Tuning a nanobody against a GIY-YIG domain protein

The target is a GIY-YIG domain-containing protein from Hyphomonadaceae, and the binder is a nanobody of 115 residues. Every structure and binding effect described here comes from computation, and none has been measured.

Target sequence: MRDAGPAIWIYMLRCSNGAYYTGTYRGADVTVRVYEHNTRKFADSYTGRYLPVELAWCAASESIIDAVAFERQIKGWSRAKKDALIRGDYDALPALSRNRQQRNTSS

Starting design: QVQLQESGGGLVQPGGSLRLSCAASGSDFSLNNMGWYRQPPGKQREWVATILSNGTTRYADSVKGRFAISRDNAKNTVYLQMNDLKPEDTAVYYCNARRFFTVSWGQGTQVTVSS

Predicted complex (target, then binder):
């Protein structure tokens, strides 16, 4: 891969009330998105009510399909699973699959 | 998918230092979140440190202030600098690499802290 195209990031923020917020960002540096939240660019979002926010976790991808699939999975996780993801404790996490929702015979 | 090989383990006295390396081969190293884990004798594998693809680091409480994780994307290598080593740091140390849906583990390197 050349360095010309921006990565697709999935990120998780820790809000001032302790809640986690999950989002996506297309760009070279995901911390730009953290700055945007903290300067109230998204004042009407959940994060705008509970500033400041901190970057708790992130991951980069070149595939929007994989990024969306992964974001969907982690949004449904318990606090304990999100905490394990943040620290990298993969033994505490369920098996992950981009094809988890595929239940029919085709594809 | 990456293949990982740890090195740099050995025998060291308490209070000493050691630097572990984890060399990665395969594609897209810079996209991986990297981590170090350890398995002490007779115990379950435990998390030690993580460095995200953007460079953000996290540490287990037991090693904060003594261990430092770093990465060099140009060399496809992650490091663990271990300072002020204690007998309880004795373990097999493993690195891993995480993409969204895949995780790869190294074979491990033995660290023994003994007087």
């Amino acid at each position: 891969m050349r360095d010309a195209g921006p990565a697709i990031w999935i990120y998780m923020l820790r809000c001032s009330n302790g809640a986690y917020y999950t989002g996506t960002y297309r760009g070279a540096d995901v911390t730009v998105r953290v700055y945007e939240h903290n300067t109230r660019k998204f004042a009407d979002s959940y994060t705008g009510r509970y500033l400041p926010v901190e970057l708790a976790w992130c991951a980069a991808s070149e595939s929007i399909i994989d990024a969306v699939a992964f974001e969907r999975q982690i949004k449904g996780w318990s606090r304990a699973k999100k905490d394990a993801l943040i620290r990298g404790d993969y033994d505490a996490l369920p098996a992950l699959s981009r094809n988890r929702q595929q239940r029919n015979t085709s594809s | 998918q990456v293949q990982l090989q740890e090195s740099g383990g050995g025998l060291v006295q308490p209070g000493g230092s050691l630097r572990l390396s984890c060399a990665a081969s395969g594609s897209d190293f810079s996209l991986n979140n990297m981590g170090w884990y350890r398995q002490p004798p007779g115990k379950q594998r435990e998390w030690v440190a993580t460095i995200l693809s953007n460079g953000t680091t996290r540490y287990a409480d037991s090693v904060k202030g003594r261990f430092a994780i770093s990465r060099d994307n140009a060399k496809n290598t992650v490091y663990l600098q271990m300072n002020d080593l204690k007998p309880e740091d004795t373990a097999v140390y493993y690195c891993n690499a995480r993409r969204f849906f895949t995780v790869s583990w190294g074979q491990g390197t033995q660290v023994t802290v003994s007087s």

Residues are numbered sequentially along each chain, without an antibody numbering scheme.

The starting design uses its loops and its framework. In CDR1 and CDR2, L31, N33, L52, N54 and R58 line the target strand running from L55 to S61, while the binder's D28 sits near the target's E62. Framework residues Y37, R45 and W47 face the target stretch from R87 to D91. In CDR3, N96 and R98 rest against the target's Y90, and F100 and F101 meet its helix at F70. This design is the first lead, and each round mutates whichever design leads at the time.

Round 1. For F101M, in CDR3, the predicted effect on binding is neutral. The phenylalanine lies against the target's F70, L96 and S97. Methionine keeps F70 and L96 and trades S97 for W77, while the binder's F100 loses touch with the target's A67. A flexible hydrophobic chain seems able to stand in for the ring, but the lead stays as it is.

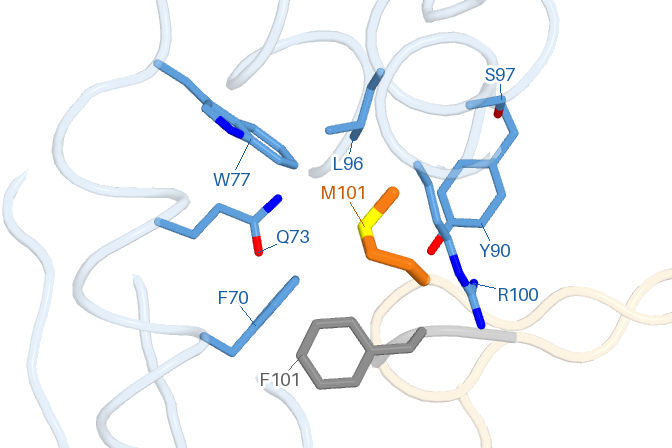
F101M near the target's F70, W77, L96 and S97, with the old side chain in gray, the new one in orange and target residues in blue. In every panel, a dashed line is a polar contact in that particular model; some don't hold up in repeat predictions, and the text doesn't count them.

Round 2. Versus the current lead, S53W with F101L is predicted to bind far worse. S53, in CDR2, only grazes the target's W9, A59 and A60, while F101 supplies the hydrophobic contacts just described. The double mutant cannot be placed reliably on the target. Tryptophan may be too bulky for the serine's spot, or leucine a poor substitute for the ring, and this round cannot separate the two.

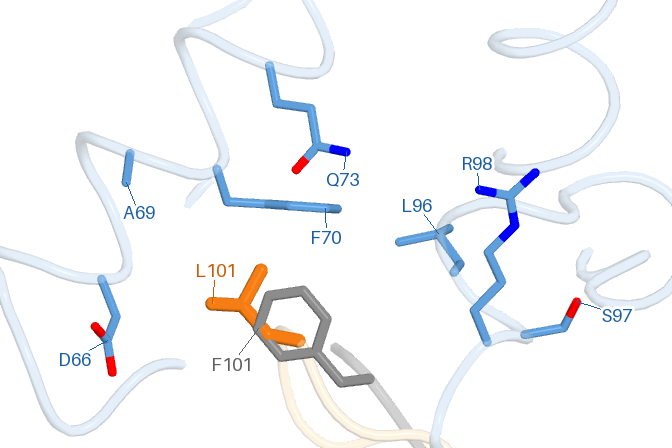
F101L with the target's F70, Q73, L96 and S97.

Round 3. N96F likely makes the binder neither tighter nor looser. This position at the base of CDR3 touches the target's Y90 as either residue, and the binder's Y37 gains a hydrogen bond to the target's D89. An aromatic partner for Y90 sounds attractive, but it brings no evident benefit here, so N96 stays.

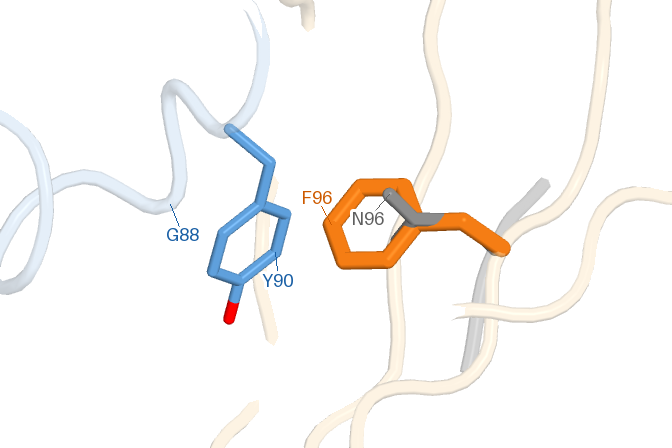
N96F beside the target's G88 and Y90.

Round 4. Carrying N54G, the binder is predicted to be much weaker than the current lead. The CDR2 asparagine nestles among the target's W9, V30 and C58, and the glycine variant has no dependable docked structure. Removing the side chain plausibly leaves that spot unfilled and makes the loop floppier.

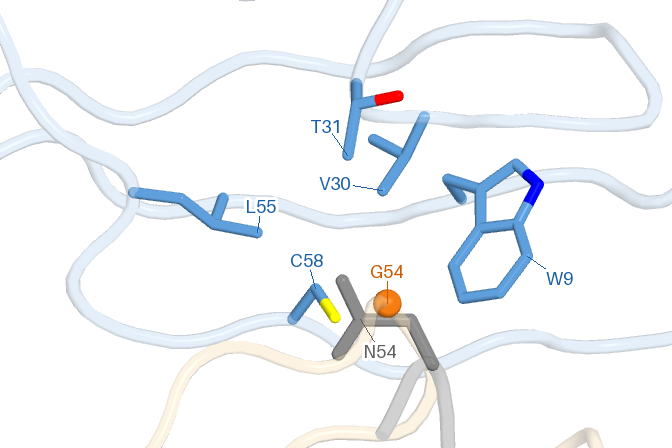
N54G among the target's W9, V30 and C58.

Round 5. The computed verdict on T50F is unfavorable. T50, in CDR2, hydrogen-bonds to the backbone of the target's R87. Phenylalanine has no hydroxyl to do that and needs more room, either of which could explain the result, although the mutant's placement is too uncertain to tell.

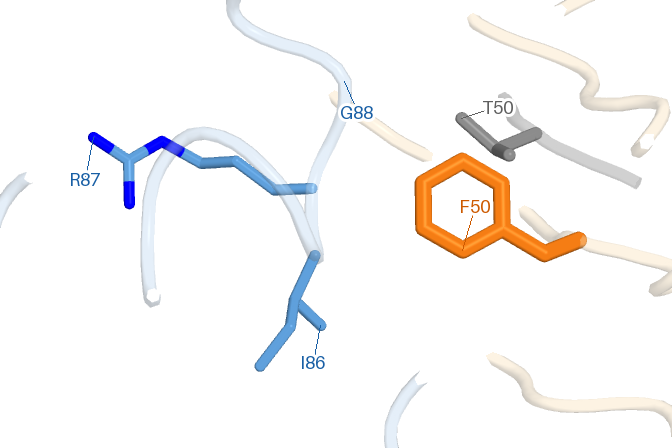
T50F next to the target's I86, R87 and G88.

Round 6. R58I is expected to bind about as well as the current lead. The CDR2 arginine hydrogen-bonds to the backbone of the target's L55 and A56, but also sits near its positively charged R14. Isoleucine merely brushes the target's A56 and I86. Losing the bonds and relieving the repulsion may roughly cancel, and R58 is kept.

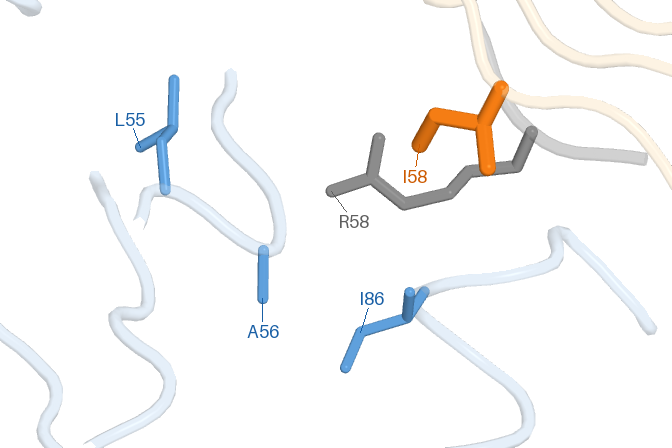
R58I with the target's L55, A56 and I86.

Round 7. L31H likely gives a looser binder, by prediction. The CDR1 leucine leans on the target's A60 and E62, and with histidine the complex no longer settles into a trustworthy arrangement. A rigid, polar ring may fit this patch less well than a branched hydrocarbon.

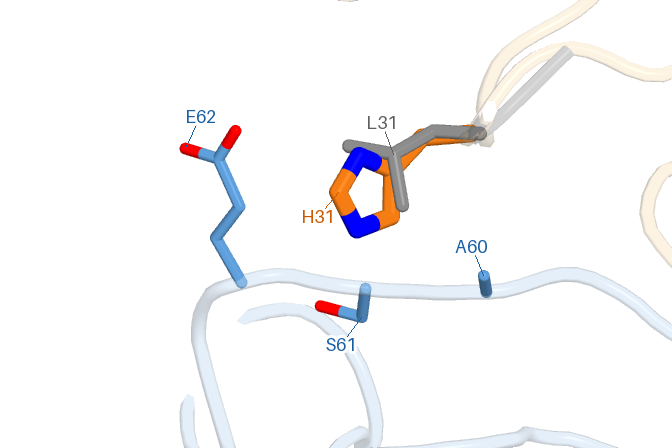
L31H beside the target's A60, S61 and E62.

Round 8. With S53Y and N54G together, the binder is expected to be weaker than the current lead. The pair enlarges the serine that skims the target's W9, A59 and A60, and removes the side chain that meets its W9, V30 and C58. No reliable binding geometry emerges. N54G fares badly alone, so this says little about the tyrosine, except that it does not restore the lead's standing.

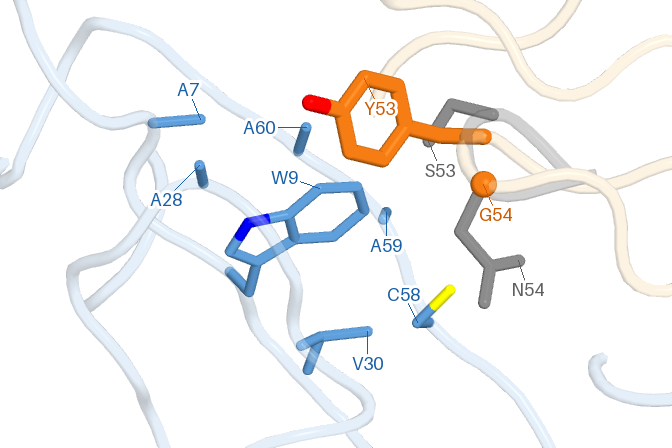
S53Y and N54G, laid onto the earlier design's pose, near the target's W9, V30, C58, A59 and A60.

Round 9. For N54Y, the predicted effect is strongly unfavorable. Tyrosine puts a large ring where asparagine fits against the target's W9, V30 and C58, and the mutant's position on the target is unresolved. Since both shrinking and enlarging this residue hurt, the site may need something close to asparagine in size and shape.

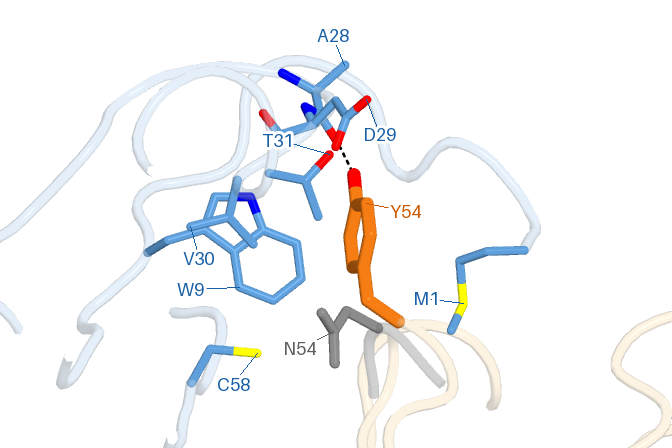
N54Y near the target's W9, D29, V30, T31 and C58.

Round 10. Versus the current lead, R98H in CDR3 is predicted to bind better. Arginine touches the target's Y90, whereas histidine reaches both Y90 and L96. The binder's F100 meanwhile slips away from the target's A59 and A67. A compact, mostly neutral ring plausibly suits this aromatic and hydrophobic patch better than a long charged chain. R98H joins the lead.

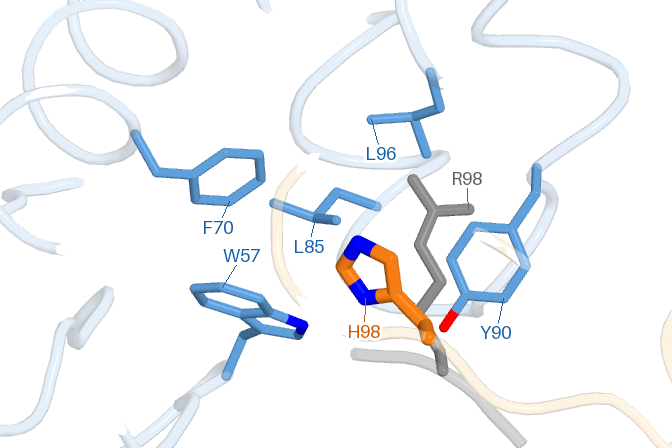
R98H with the target's F70, Y90 and L96.

Round 11. D28R with V103Y likely makes a tighter binder, according to the prediction. In CDR1, arginine turns a like-charge encounter with the target's E62 into a salt bridge. In CDR3, V103 touches the target's Y90 and R98 and pairs backbone to backbone with its S97 and N99. Tyrosine keeps all that, spreads onto the target's D91, L96 and S97, and hydrogen-bonds to D91.

Elsewhere, the binder's R45 loses its salt bridge to D91, its H98 reaches the target's F70, and its Y37 and S104 gain hydrogen bonds to the target's R87 backbone and N99, respectively. Both mutations make chemical sense, but this round cannot divide the credit. Both are carried forward.

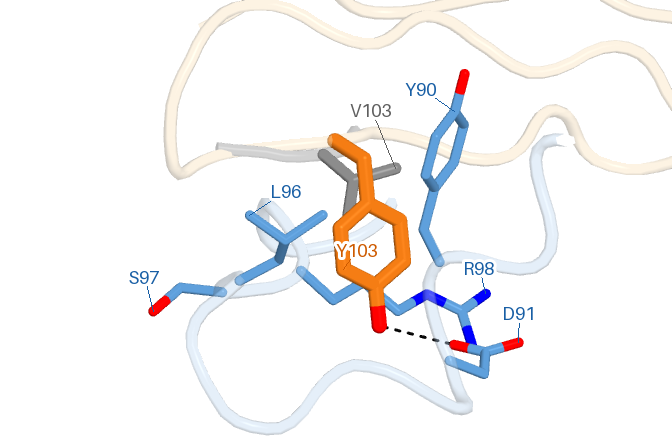
V103Y against the target's Y90, D91, L96, S97 and R98.

Round 12. Carrying F100L, the binder is expected to be stronger than the current lead. The CDR3 phenylalanine touches the target's I10, S61, D66 and F70, and leucine retains only D66 and F70. The binder's S53 now settles against the target's W9 and its F101 against A69, while its H98 leaves F70. The smaller side chain may let its neighbors seat better, though the contacts alone do not clearly explain the gain. F100L enters the lead.

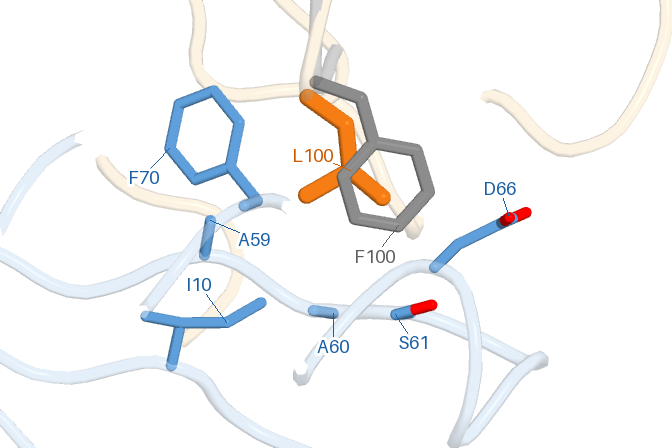
F100L near the target's I10, S61, D66 and F70.

Round 13. The computed call on the reversion Y103V is unfavorable. Valine keeps only the contact with the target's Y90, giving up the D91 hydrogen bond and the backbone pairing with S97 and N99. The binder's Y37, R58 and S104 also lose hydrogen bonds. This isolates position 103 and suggests that tyrosine helps hold CDR3 against the target's loop.

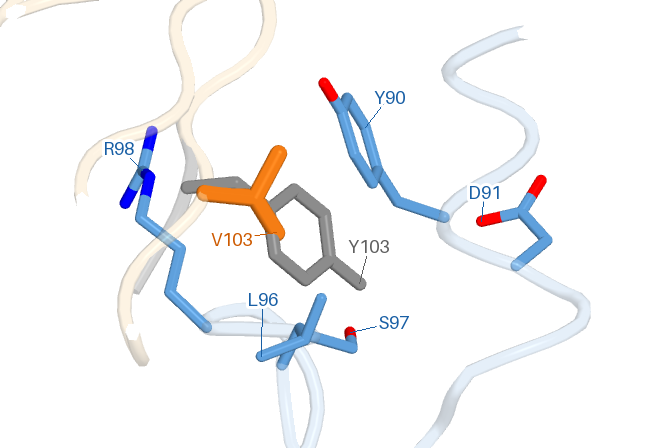
Y103V with the target's Y90, D91, L96, S97 and R98.

Round 14. R99Y is predicted to bind about as well as the current lead. This CDR3 arginine makes no lasting contact with the target. Tyrosine reaches the target's S61 and hydrogen-bonds to the backbone of E62, and the binder's L100 also meets S61. Why these additions bring no benefit is unclear, and R99 stays.

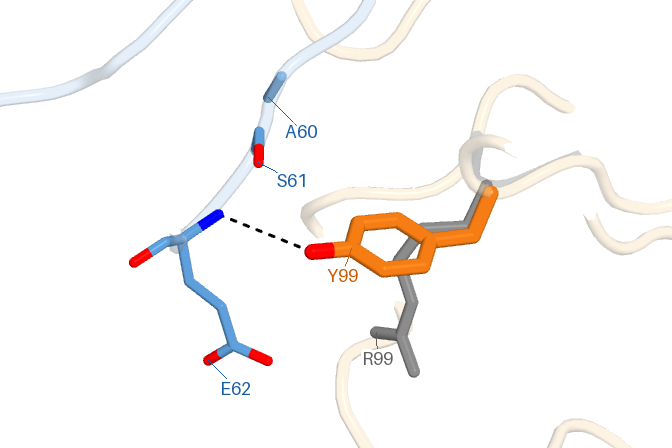
R99Y beside the target's A60, S61 and E62.

Round 15. T102I likely leaves predicted binding neither tighter nor looser. The CDR3 threonine only skims the target's S97, and isoleucine skims S97 and N99. A side chain so lightly engaged probably has little to gain from being more hydrophobic, and the lead is unchanged.

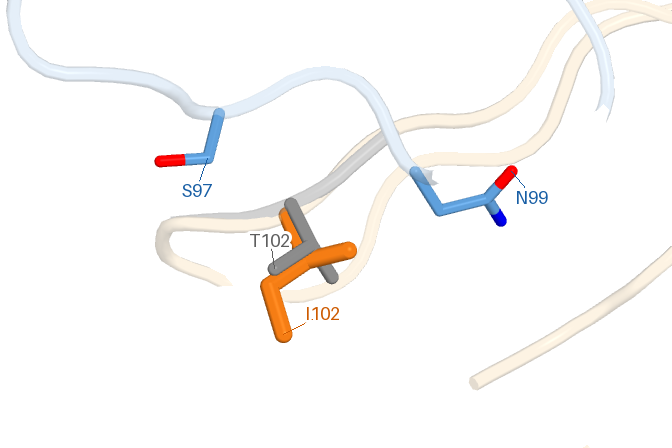
T102I near the target's S97 and N99.

Round 16. With R28D and Y103V, the binder is expected to be weaker than the current lead. Aspartate replaces the salt bridge to the target's E62 with like charges. Valine keeps the backbone pairing this time, but loses the hydrogen bond to the target's D91 and side-chain contact with L96. The binder's W105 also loses its bond to D91, and its Y37 the bond to the R87 backbone. Because Y103V is unfavorable alone, the share due to position 28 remains unknown.

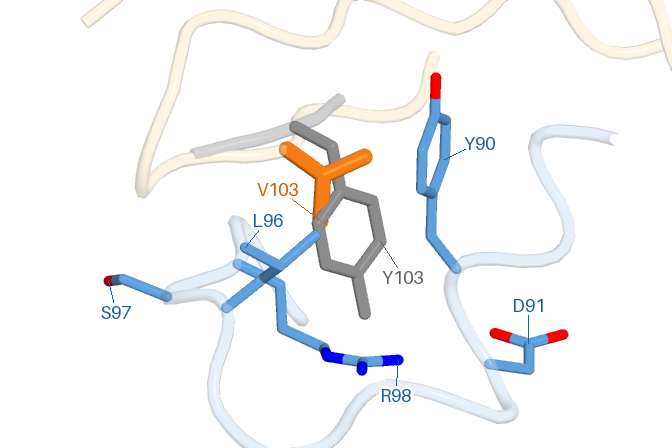
Y103V, made here alongside R28D, with the target's Y90, D91, L96, S97 and R98.

Round 17. For Y103W, the predicted effect is unfavorable. Tryptophan still lies against the target's Y90 and L96, but makes neither the D91 hydrogen bond nor the backbone pairing with S97 and N99. The binder's T50 and H98 gain hydrogen bonds, while its Y37 and S104 lose some. With valine and tryptophan both falling short, tyrosine's particular shape and hydroxyl seem to matter more than bulk.

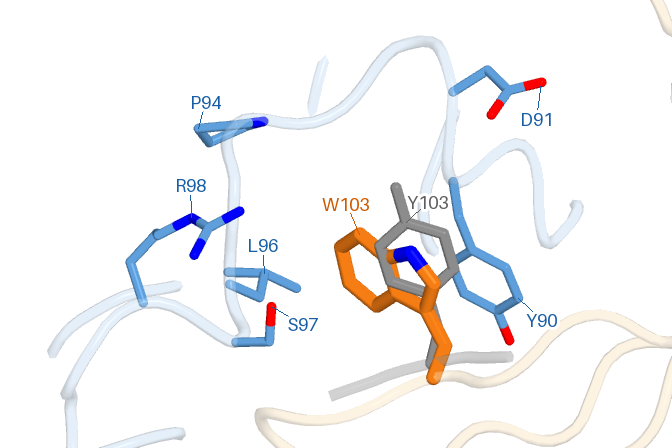
Y103W among the target's Y90, D91, L96, S97 and R98.

Round 18. N54Y, now in the updated background, is predicted to bind far worse than the current lead. Tyrosine keeps the target's W9 and V30, adds D29 and T31, and hydrogen-bonds to D29. However, it loses C58, and the binder's S53 comes away from W9. The ring may displace CDR2 from the target's strand, which fits the idea that this site is particular about size. N54 stays.

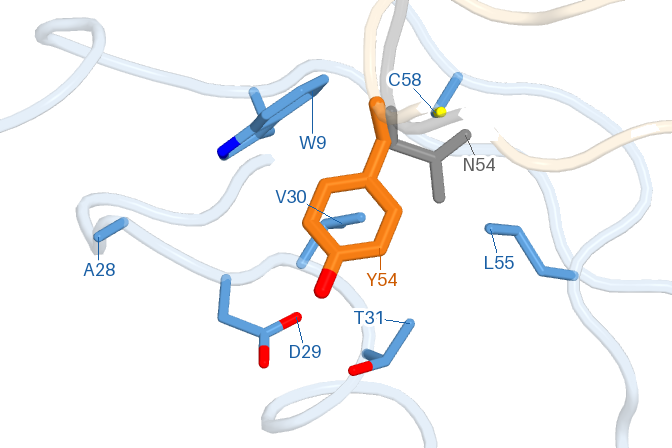
N54Y with the target's W9, D29, V30, T31 and C58.

The best design overall is the lead from round 12, carrying D28R, R98H, F100L and V103Y. It is predicted to bind far better than the starting design, with a confidently modelled interface.

Final design: QVQLQESGGGLVQPGGSLRLSCAASGSRFSLNNMGWYRQPPGKQREWVATILSNGTTRYADSVKGRFAISRDNAKNTVYLQMNDLKPEDTAVYYCNAHRLFTYSWGQGTQVTVSS

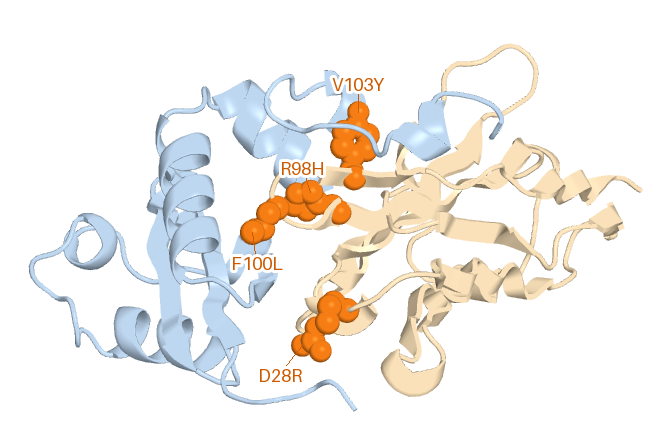
The whole final complex, with the target in pale blue, the binder in pale orange and the side chains that differ from the start as orange spheres.

So what does this target want? In CDR3, the predictions favor tyrosine at 103, covering the target's Y90 and L96 and bonding to D91 while the backbone pairs with S97 and N99. They prefer histidine to arginine at 98, beside the target's Y90, and leucine to phenylalanine at 100, against its F70. Either phenylalanine or methionine serves at 101. The substitutions tried at the binder's 58, 96, 99 and 102 make little predicted difference.

In CDR1 and CDR2, the predictions favor keeping leucine at 31, threonine at 50 and asparagine at 54. Arginine at 28 complements the target's E62, though it is never tested alone. The binder's N33, Y37, W47, L52 and W105 also support the modelled interface and go unmutated. The changes to avoid are glycine or tyrosine at 54, phenylalanine at 50, histidine at 31, and valine or tryptophan at 103. Large rings at 53 appear only in unfavorable pairs, so they remain suspect. Overall, the predictions favor side chains that fit their site, and extra bulk or extra contacts alone are a poor guide.